Scientist: The target is a DUF6415 family natural product biosynthesis protein from Streptomyces albidoflavus, and the site lies on its helices.

The target sequence is MPTTETIEDLIEEGLRQGPVPSYVRVGQLNQAIRTEVARAIPLVTARAEHLPDTQRAEISAAIAAAERTLAGGLGDGLVSAVAHVQLLARHARTLRSYEPDAT

The starting nanobody, numbered sequentially, is EVQLVESGGGVVQPGGSLRLSCAASGSTISGSLMAWYRQAPGKQRELVALIALDGGTESADSVKGRFTISRVNAKDTVYLQMNSLRPEDTALYYCYMLNIVPGGAGSYWGQGTLVTVSS

Predicted starting complex, target first:
């Protein structure tokens, strides 16, 4: 991962609708964004334990969806790999919005 | 089958230290985020510390400076070094593993190891 790119930049790139990235770039995004989703899950899990039932249910559904995506992979080609990375990026954005602080 | 086995819990006096271990079997930990949670009687479970795949760590404010999480991937083991223990640290401590290798098994919990801090 280039030293000047932030995780926020990489998430935004994963969400982008546009020209299909190279397979190498898709792999780089996959690795970085999967790591960020994994980092966010335990933090968001802990926060959900302290919230009212309706907020907890919303966050638990987001965690479950992220875990289902993490259980999968890039699939059989570039189109499926791009779709997987876009979905990971959506999960990362969602989970980061639930974190107990910005750090 | 992935299993997490915690050890190192026990009874200790305030100000003492313990080191918890969590050994994974059925999977390596190198592709996983590892964490420790705790649950005291009558309280909700809380995150104590996590260690990411790249070795980055985060800790709850209540244990910062006193507890240190570490991992040795070659042994498939994660550790929690607990120093300056206080009675409020009394809890059942759980190991947590989130495997992010595609085709892997997802999240796993240990059965817990009890830490009691009392005189």

Colleague: Every structure and binding effect here comes from computation, not experiment.

Scientist: Do E58H and V101E together make the association less stable?

Colleague: Yes, far less by prediction, with no reliable pose. In CDR2, Glu58 forms a salt bridge with target Arg39, which mostly neutral histidine would struggle to replace. Val101 in CDR3 only grazes target Arg34. Either swap could be responsible.

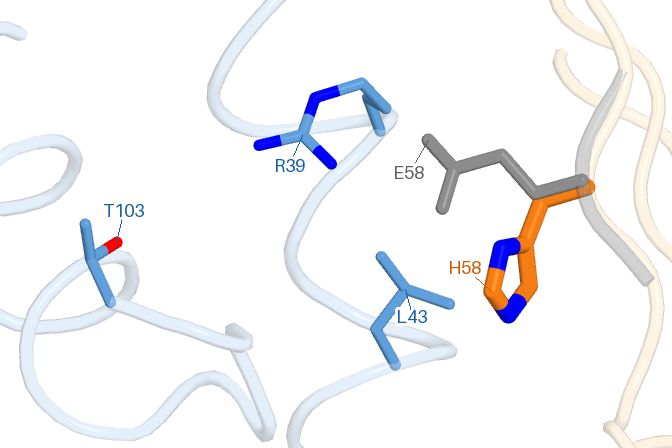
E58H near target Arg39 and Leu43, with the old side chain gray, the new orange and target residues blue. These views use one predicted model apiece and draw its polar contacts as dashes; the discussion ignores those that don't recur across predictions.

Scientist: What do L33R and G104S mean for binding?

Colleague: Greatly reduced predicted binding, and an uncertain pose. Leu33 in CDR1 rests against target Ala38, Arg39 and Pro42, where arginine would plausibly bring crowding and charge repulsion. Gly104 in CDR3 has no lasting contact.

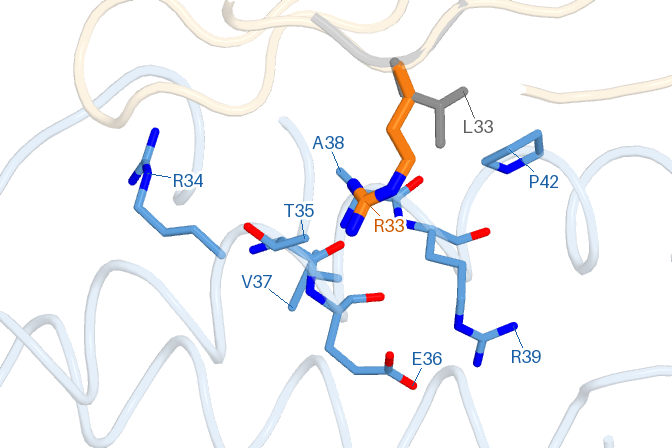
L33R overlaid on the earlier pose, near target Ala38, Arg39 and Pro42.

Scientist: Is L33V harmful or helpful?

Colleague: Helpful, in the prediction, so this becomes the working design. Valine keeps only target Ala38, and the binder's Leu47 loses target Pro42. Fewer contacts don't explain a gain, though the shorter side chain may fit more easily.

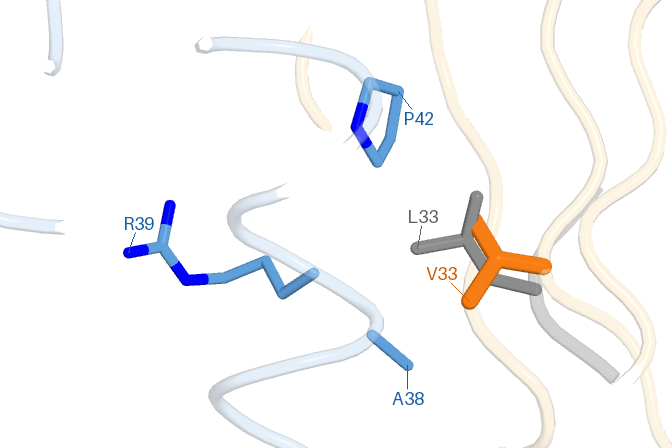
L33V beside target Ala38, Arg39 and Pro42.

Scientist: Would you estimate that L98R with S107N strengthens, weakens or preserves binding?

Colleague: Weakens it sharply, by this estimate, leaving no dependable pose. In CDR3, Leu98 sits against target Ala38 and Ile41, while Ser107 brushes target Glu67. Burying a charge on that nonpolar patch could be costly, but neither swap is isolated.

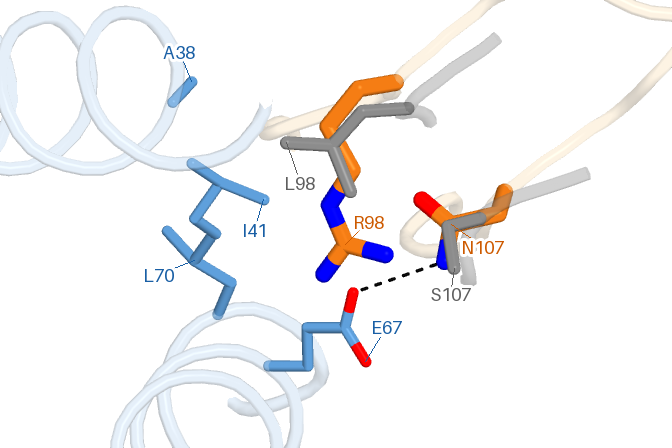
L98R and S107N with target Ala38, Ile41, Glu67 and Leu70.

Scientist: How does L50D affect the bound state?

Colleague: It is heavily destabilised in the model, with no trustworthy pose. Leu50 in CDR2 meets target Leu43, and aspartate probably loses that hydrophobic contact while being hard to strip of water.

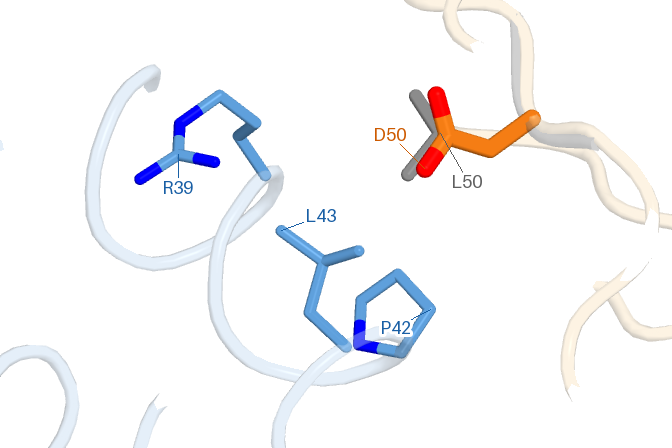
L50D overlaid on the earlier pose, near target Arg39, Pro42 and Leu43.

Scientist: Does L50R make the association less stable?

Colleague: Yes, much less by prediction, again without a clear pose. Both charges fare badly, suggesting that target Leu43 needs a nonpolar neighbour.

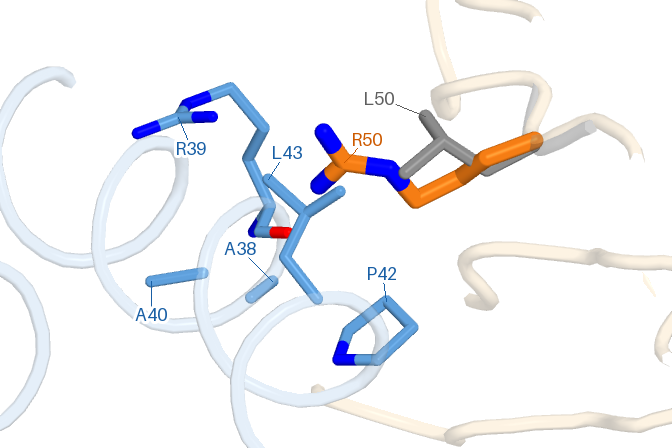
L50R overlaid on the earlier pose, near target Arg39, Pro42 and Leu43.

Scientist: What is the binding consequence of A105F?

Colleague: A large predicted reduction, with the pose unresolved. Ala105 in CDR3 lies against target Ala71. Two such small side chains allow a close approach, so an aromatic ring may not fit.

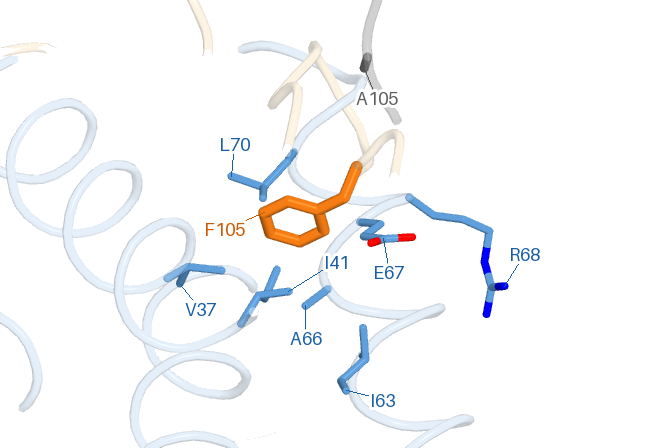
A105F overlaid on the earlier pose, near target Ile41, Glu67 and Leu70.

Scientist: Does P102A harm or help the complex?

Colleague: It is predicted to harm it. Pro102 in CDR3 skims target Ala71, whereas alanine skims target Arg34 and Gly72. Such faint contacts explain little; proline's rigidity may help shape the loop.

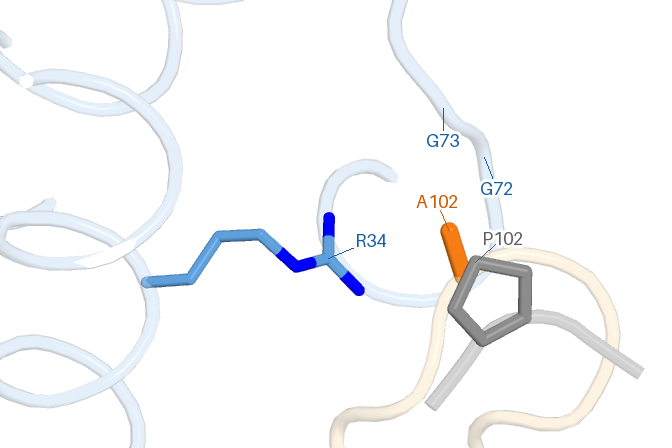
P102A near target Arg34, Gly72 and Gly73, with the old binder overlaid on the new pose.

Scientist: What is your best estimate for E58Q with I100F?

Colleague: Much weaker predicted binding, and no settled pose. Glutamine lacks the charge for the salt bridge to target Arg39. Ile100 in CDR3 nestles against target Ala38 and Leu70, its backbone hydrogen-bonded to target Arg34, and phenylalanine may be too bulky there. Either could matter.

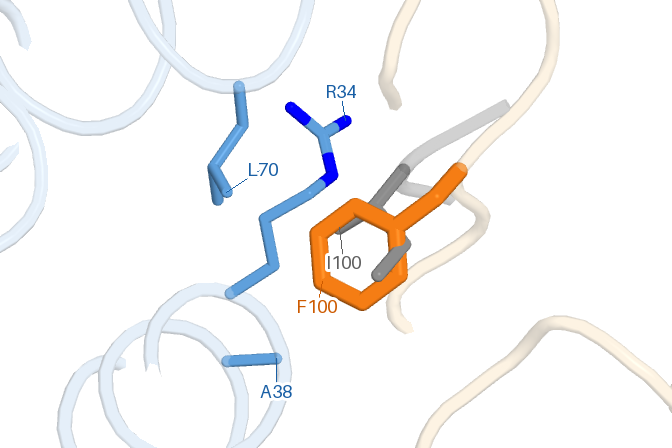
I100F with target Arg34, Ala38 and Leu70.

Scientist: How would you characterise the bound state with G104S alone?

Colleague: Stabilised, by prediction, and the swap joins the working design. Neither residue holds a target contact, so perhaps serine steadies the loop. This also points to L33R as the problem in the earlier pair.

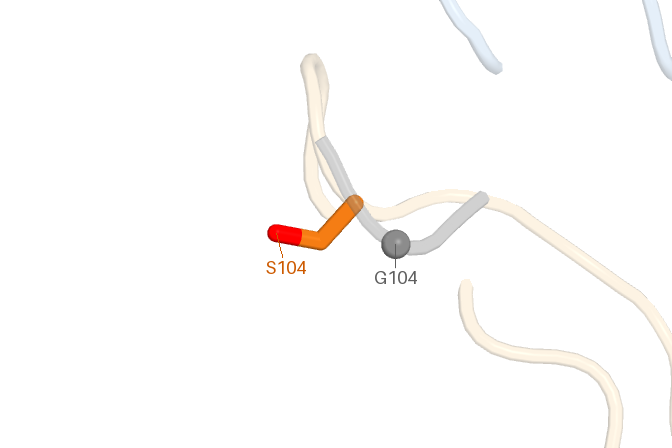
G104S, with no target residue close enough to draw.

Scientist: Do V33P and I100D make the association less stable?

Colleague: Yes, far less in the model, with no credible pose. Proline could distort CDR1 where Val33 meets target Ala38. Aspartate might suit target Arg34, but would put charge beside nonpolar Ala38 and Leu70. Their effects can't be separated.

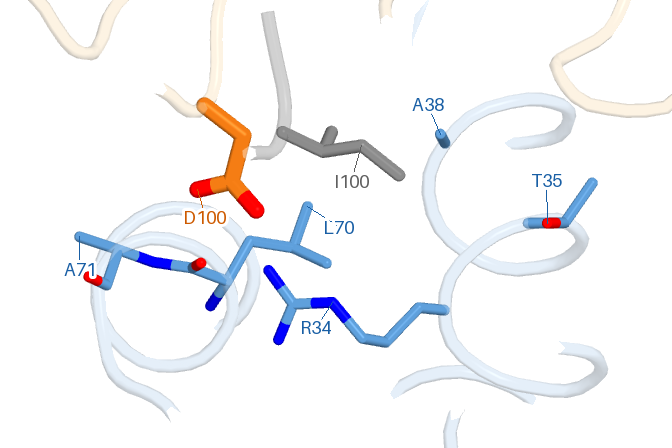
I100D overlaid on the earlier pose, near target Arg34, Ala38 and Leu70.

Scientist: Can you summarise binding for the variant with L53F and I100V?

Colleague: Greatly reduced, by prediction. In CDR2, position 53 trades a faint touch on target Ala38 for one on Thr35. Val100 keeps its backbone hydrogen bond and target Leu70, but stops packing against target Arg34 and Ala38. The binder's Pro102 also loses contacts, and Gly103 its backbone hydrogen bond to target Ala71, so one or both swaps seem to loosen CDR3.

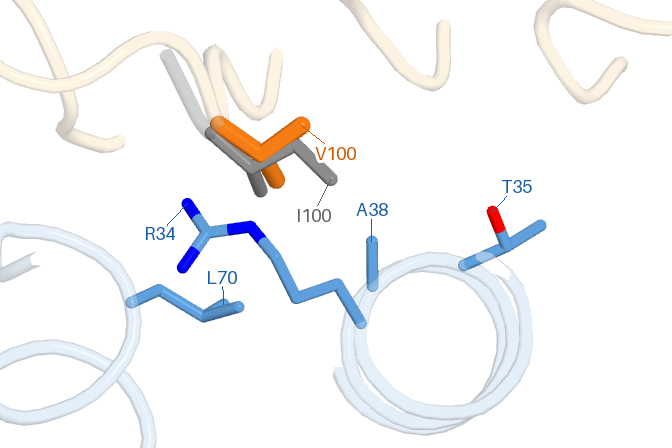
I100V with target Arg34, Thr35, Ala38 and Leu70.

Scientist: Is N99L with S107T harmful or helpful?

Colleague: Helpful, as computed, and both enter the working design. Position 99 in CDR3 has no stable contact either way, but Thr107 hydrogen-bonds to target Glu67, which serine only brushed. The binder's Leu53 settles against target Thr35 and Ala38, and Asp54 against Thr35. Meanwhile Ile100 releases target Arg34, and Leu50 leaves target Pro42. Neither swap can take sole credit for this rearrangement.

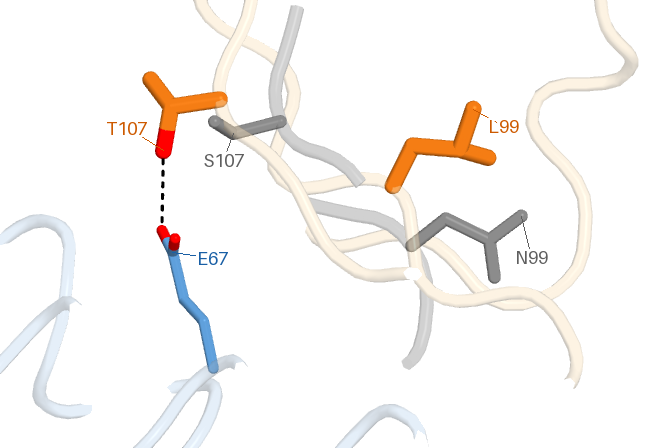
S107T and N99L, with target Glu67.

Scientist: Would L98V with V101W strengthen, weaken or preserve binding?

Colleague: Weaken it greatly, by this estimate. Val98 keeps target Ala38 and Ile41 but loses Glu67. Trp101 reaches target Gln31, where valine grazed Ala71. The binder's Ile100 and Pro102 gain contacts, but Leu53 and Asp54 lose theirs, so the pair may favor CDR3 at CDR2's expense.

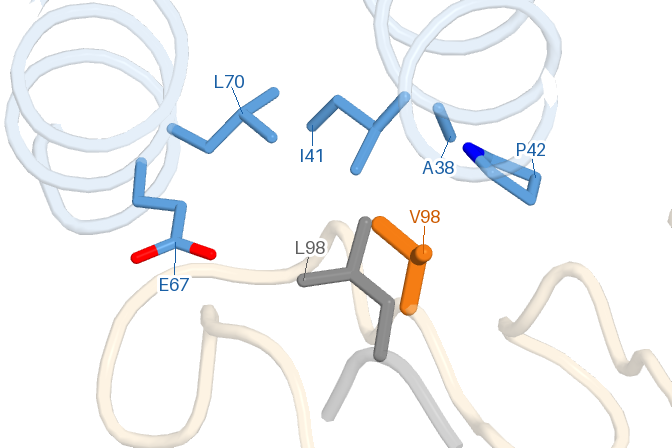
L98V with target Ala38, Ile41 and Glu67.

Scientist: What is the impact of V33I and P102Y on the bound state?

Colleague: Strong predicted destabilisation, with the pose in doubt. Isoleucine adds bulk against target Ala38, and tyrosine replaces a rigid proline that just touches target Ala71. Crowding or altered loop shape could be responsible.

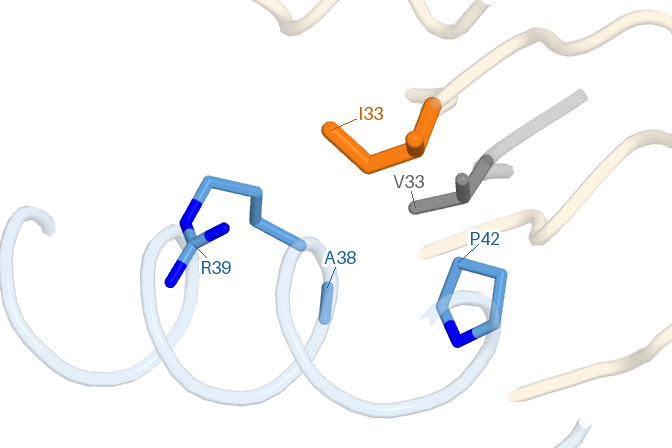
V33I beside target Ala38, Arg39 and Pro42.

Scientist: Do Y96Q and G103Y make the association less stable?

Colleague: Yes, much less by prediction, and no convincing pose emerges. Glutamine removes the ring that Tyr96, at the base of CDR3, lays on target Pro42. Gly103 hydrogen-bonds backbone to backbone with target Ala71, which may require glycine's small size or flexibility. Both are suspects.

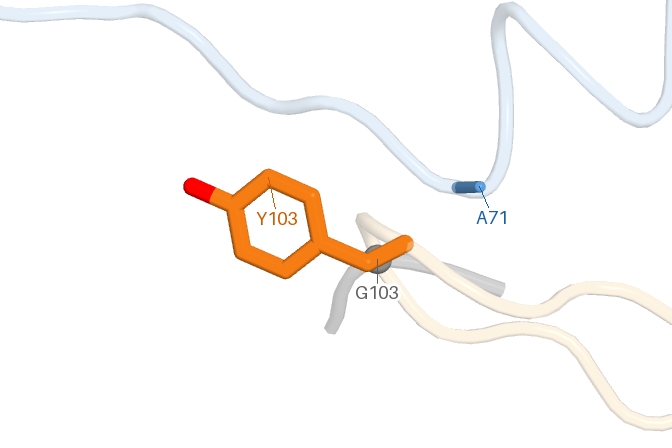
G103Y overlaid on the earlier pose, near target Ala71.

Scientist: What does L53A do to binding?

Colleague: It reduces predicted binding. Leucine covers target Thr35 and Ala38, which alanine seems too short to reach. The binder's Asp54 also loses Thr35, and framework Arg45 loses target Glu49.

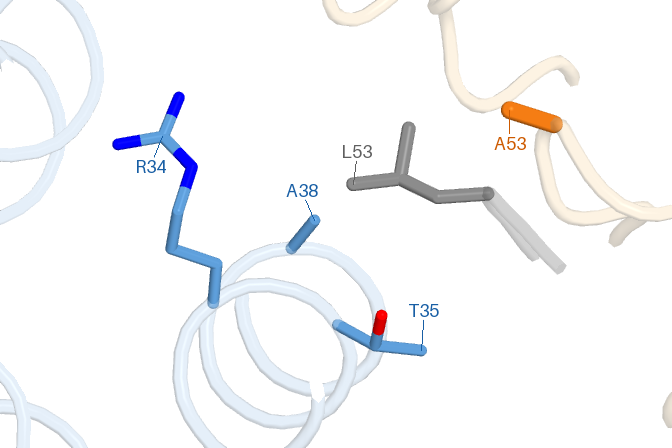
L53A near target Arg34, Thr35 and Ala38.

Scientist: Are G55D and Y96W together harmful or helpful?

Colleague: Helpful, by prediction, so both are kept. Position 55 in CDR2 makes no steady contact before or after, while Trp96 spans target Ile41 as well as Pro42. The binder's Val33 gains target Pro42 and Arg45 gains a backbone hydrogen bond to target His50, although Thr107 loses its bond to target Glu67. The broader ring plausibly helps, but Asp55 may contribute.

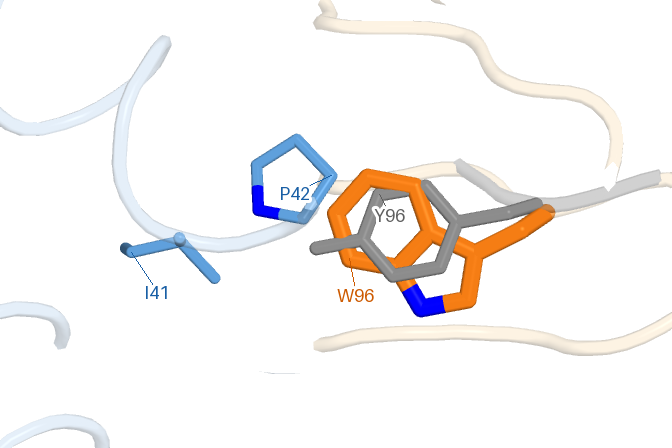
Y96W against target Ile41 and Pro42.

Scientist: Which design comes out best overall?

Colleague: That one, carrying L33V, G55D, Y96W, N99L, G104S and S107T. It is predicted to bind far better than the start, with a confidently modelled interface.

Its sequence is EVQLVESGGGVVQPGGSLRLSCAASGSTISGSVMAWYRQAPGKQRELVALIALDDGTESADSVKGRFTISRVNAKDTVYLQMNSLRPEDTALYYCWMLLIVPGSAGTYWGQGTLVTVSS

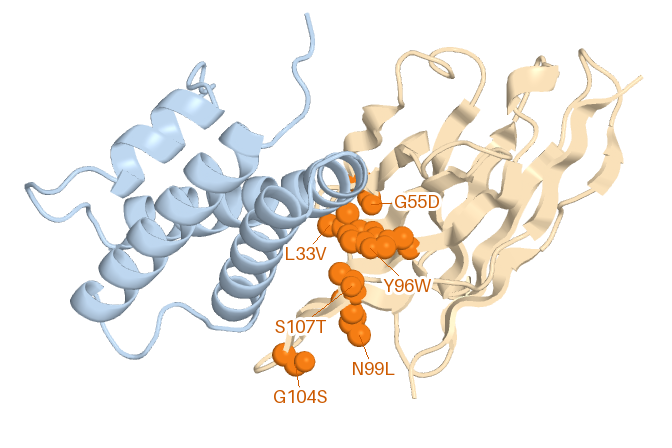
The final complex, with the target pale blue, the binder pale orange and side chains changed from the start as orange spheres.

Scientist: So what does this target want from a binder?

Colleague: The predictions favor well-fitted nonpolar side chains over target Ala38, Ile41, Pro42 and Leu43: compact valine at binder position 33, leucines at 47, 50, 53 and 98, and a broad ring at 96. In CDR3, they favor Ile100 against target Leu70, Gly103 bonded to target Ala71, and Pro102 and Ser104, probably for loop shape.

Polar contacts surround that core. The binder's Glu58 pairs with target Arg39, framework Tyr37 bonds to the backbone of target Pro42, and Gln44 and Arg45 engage target Glu49 and His50. Those framework residues are never swapped, and evidence for 58, 96, 98, 100 and 103 comes only from paired swaps.

The predictions argue against charge at 50 and probably at 33, bulk at 105, and shrinking 53 or 102 to alanine.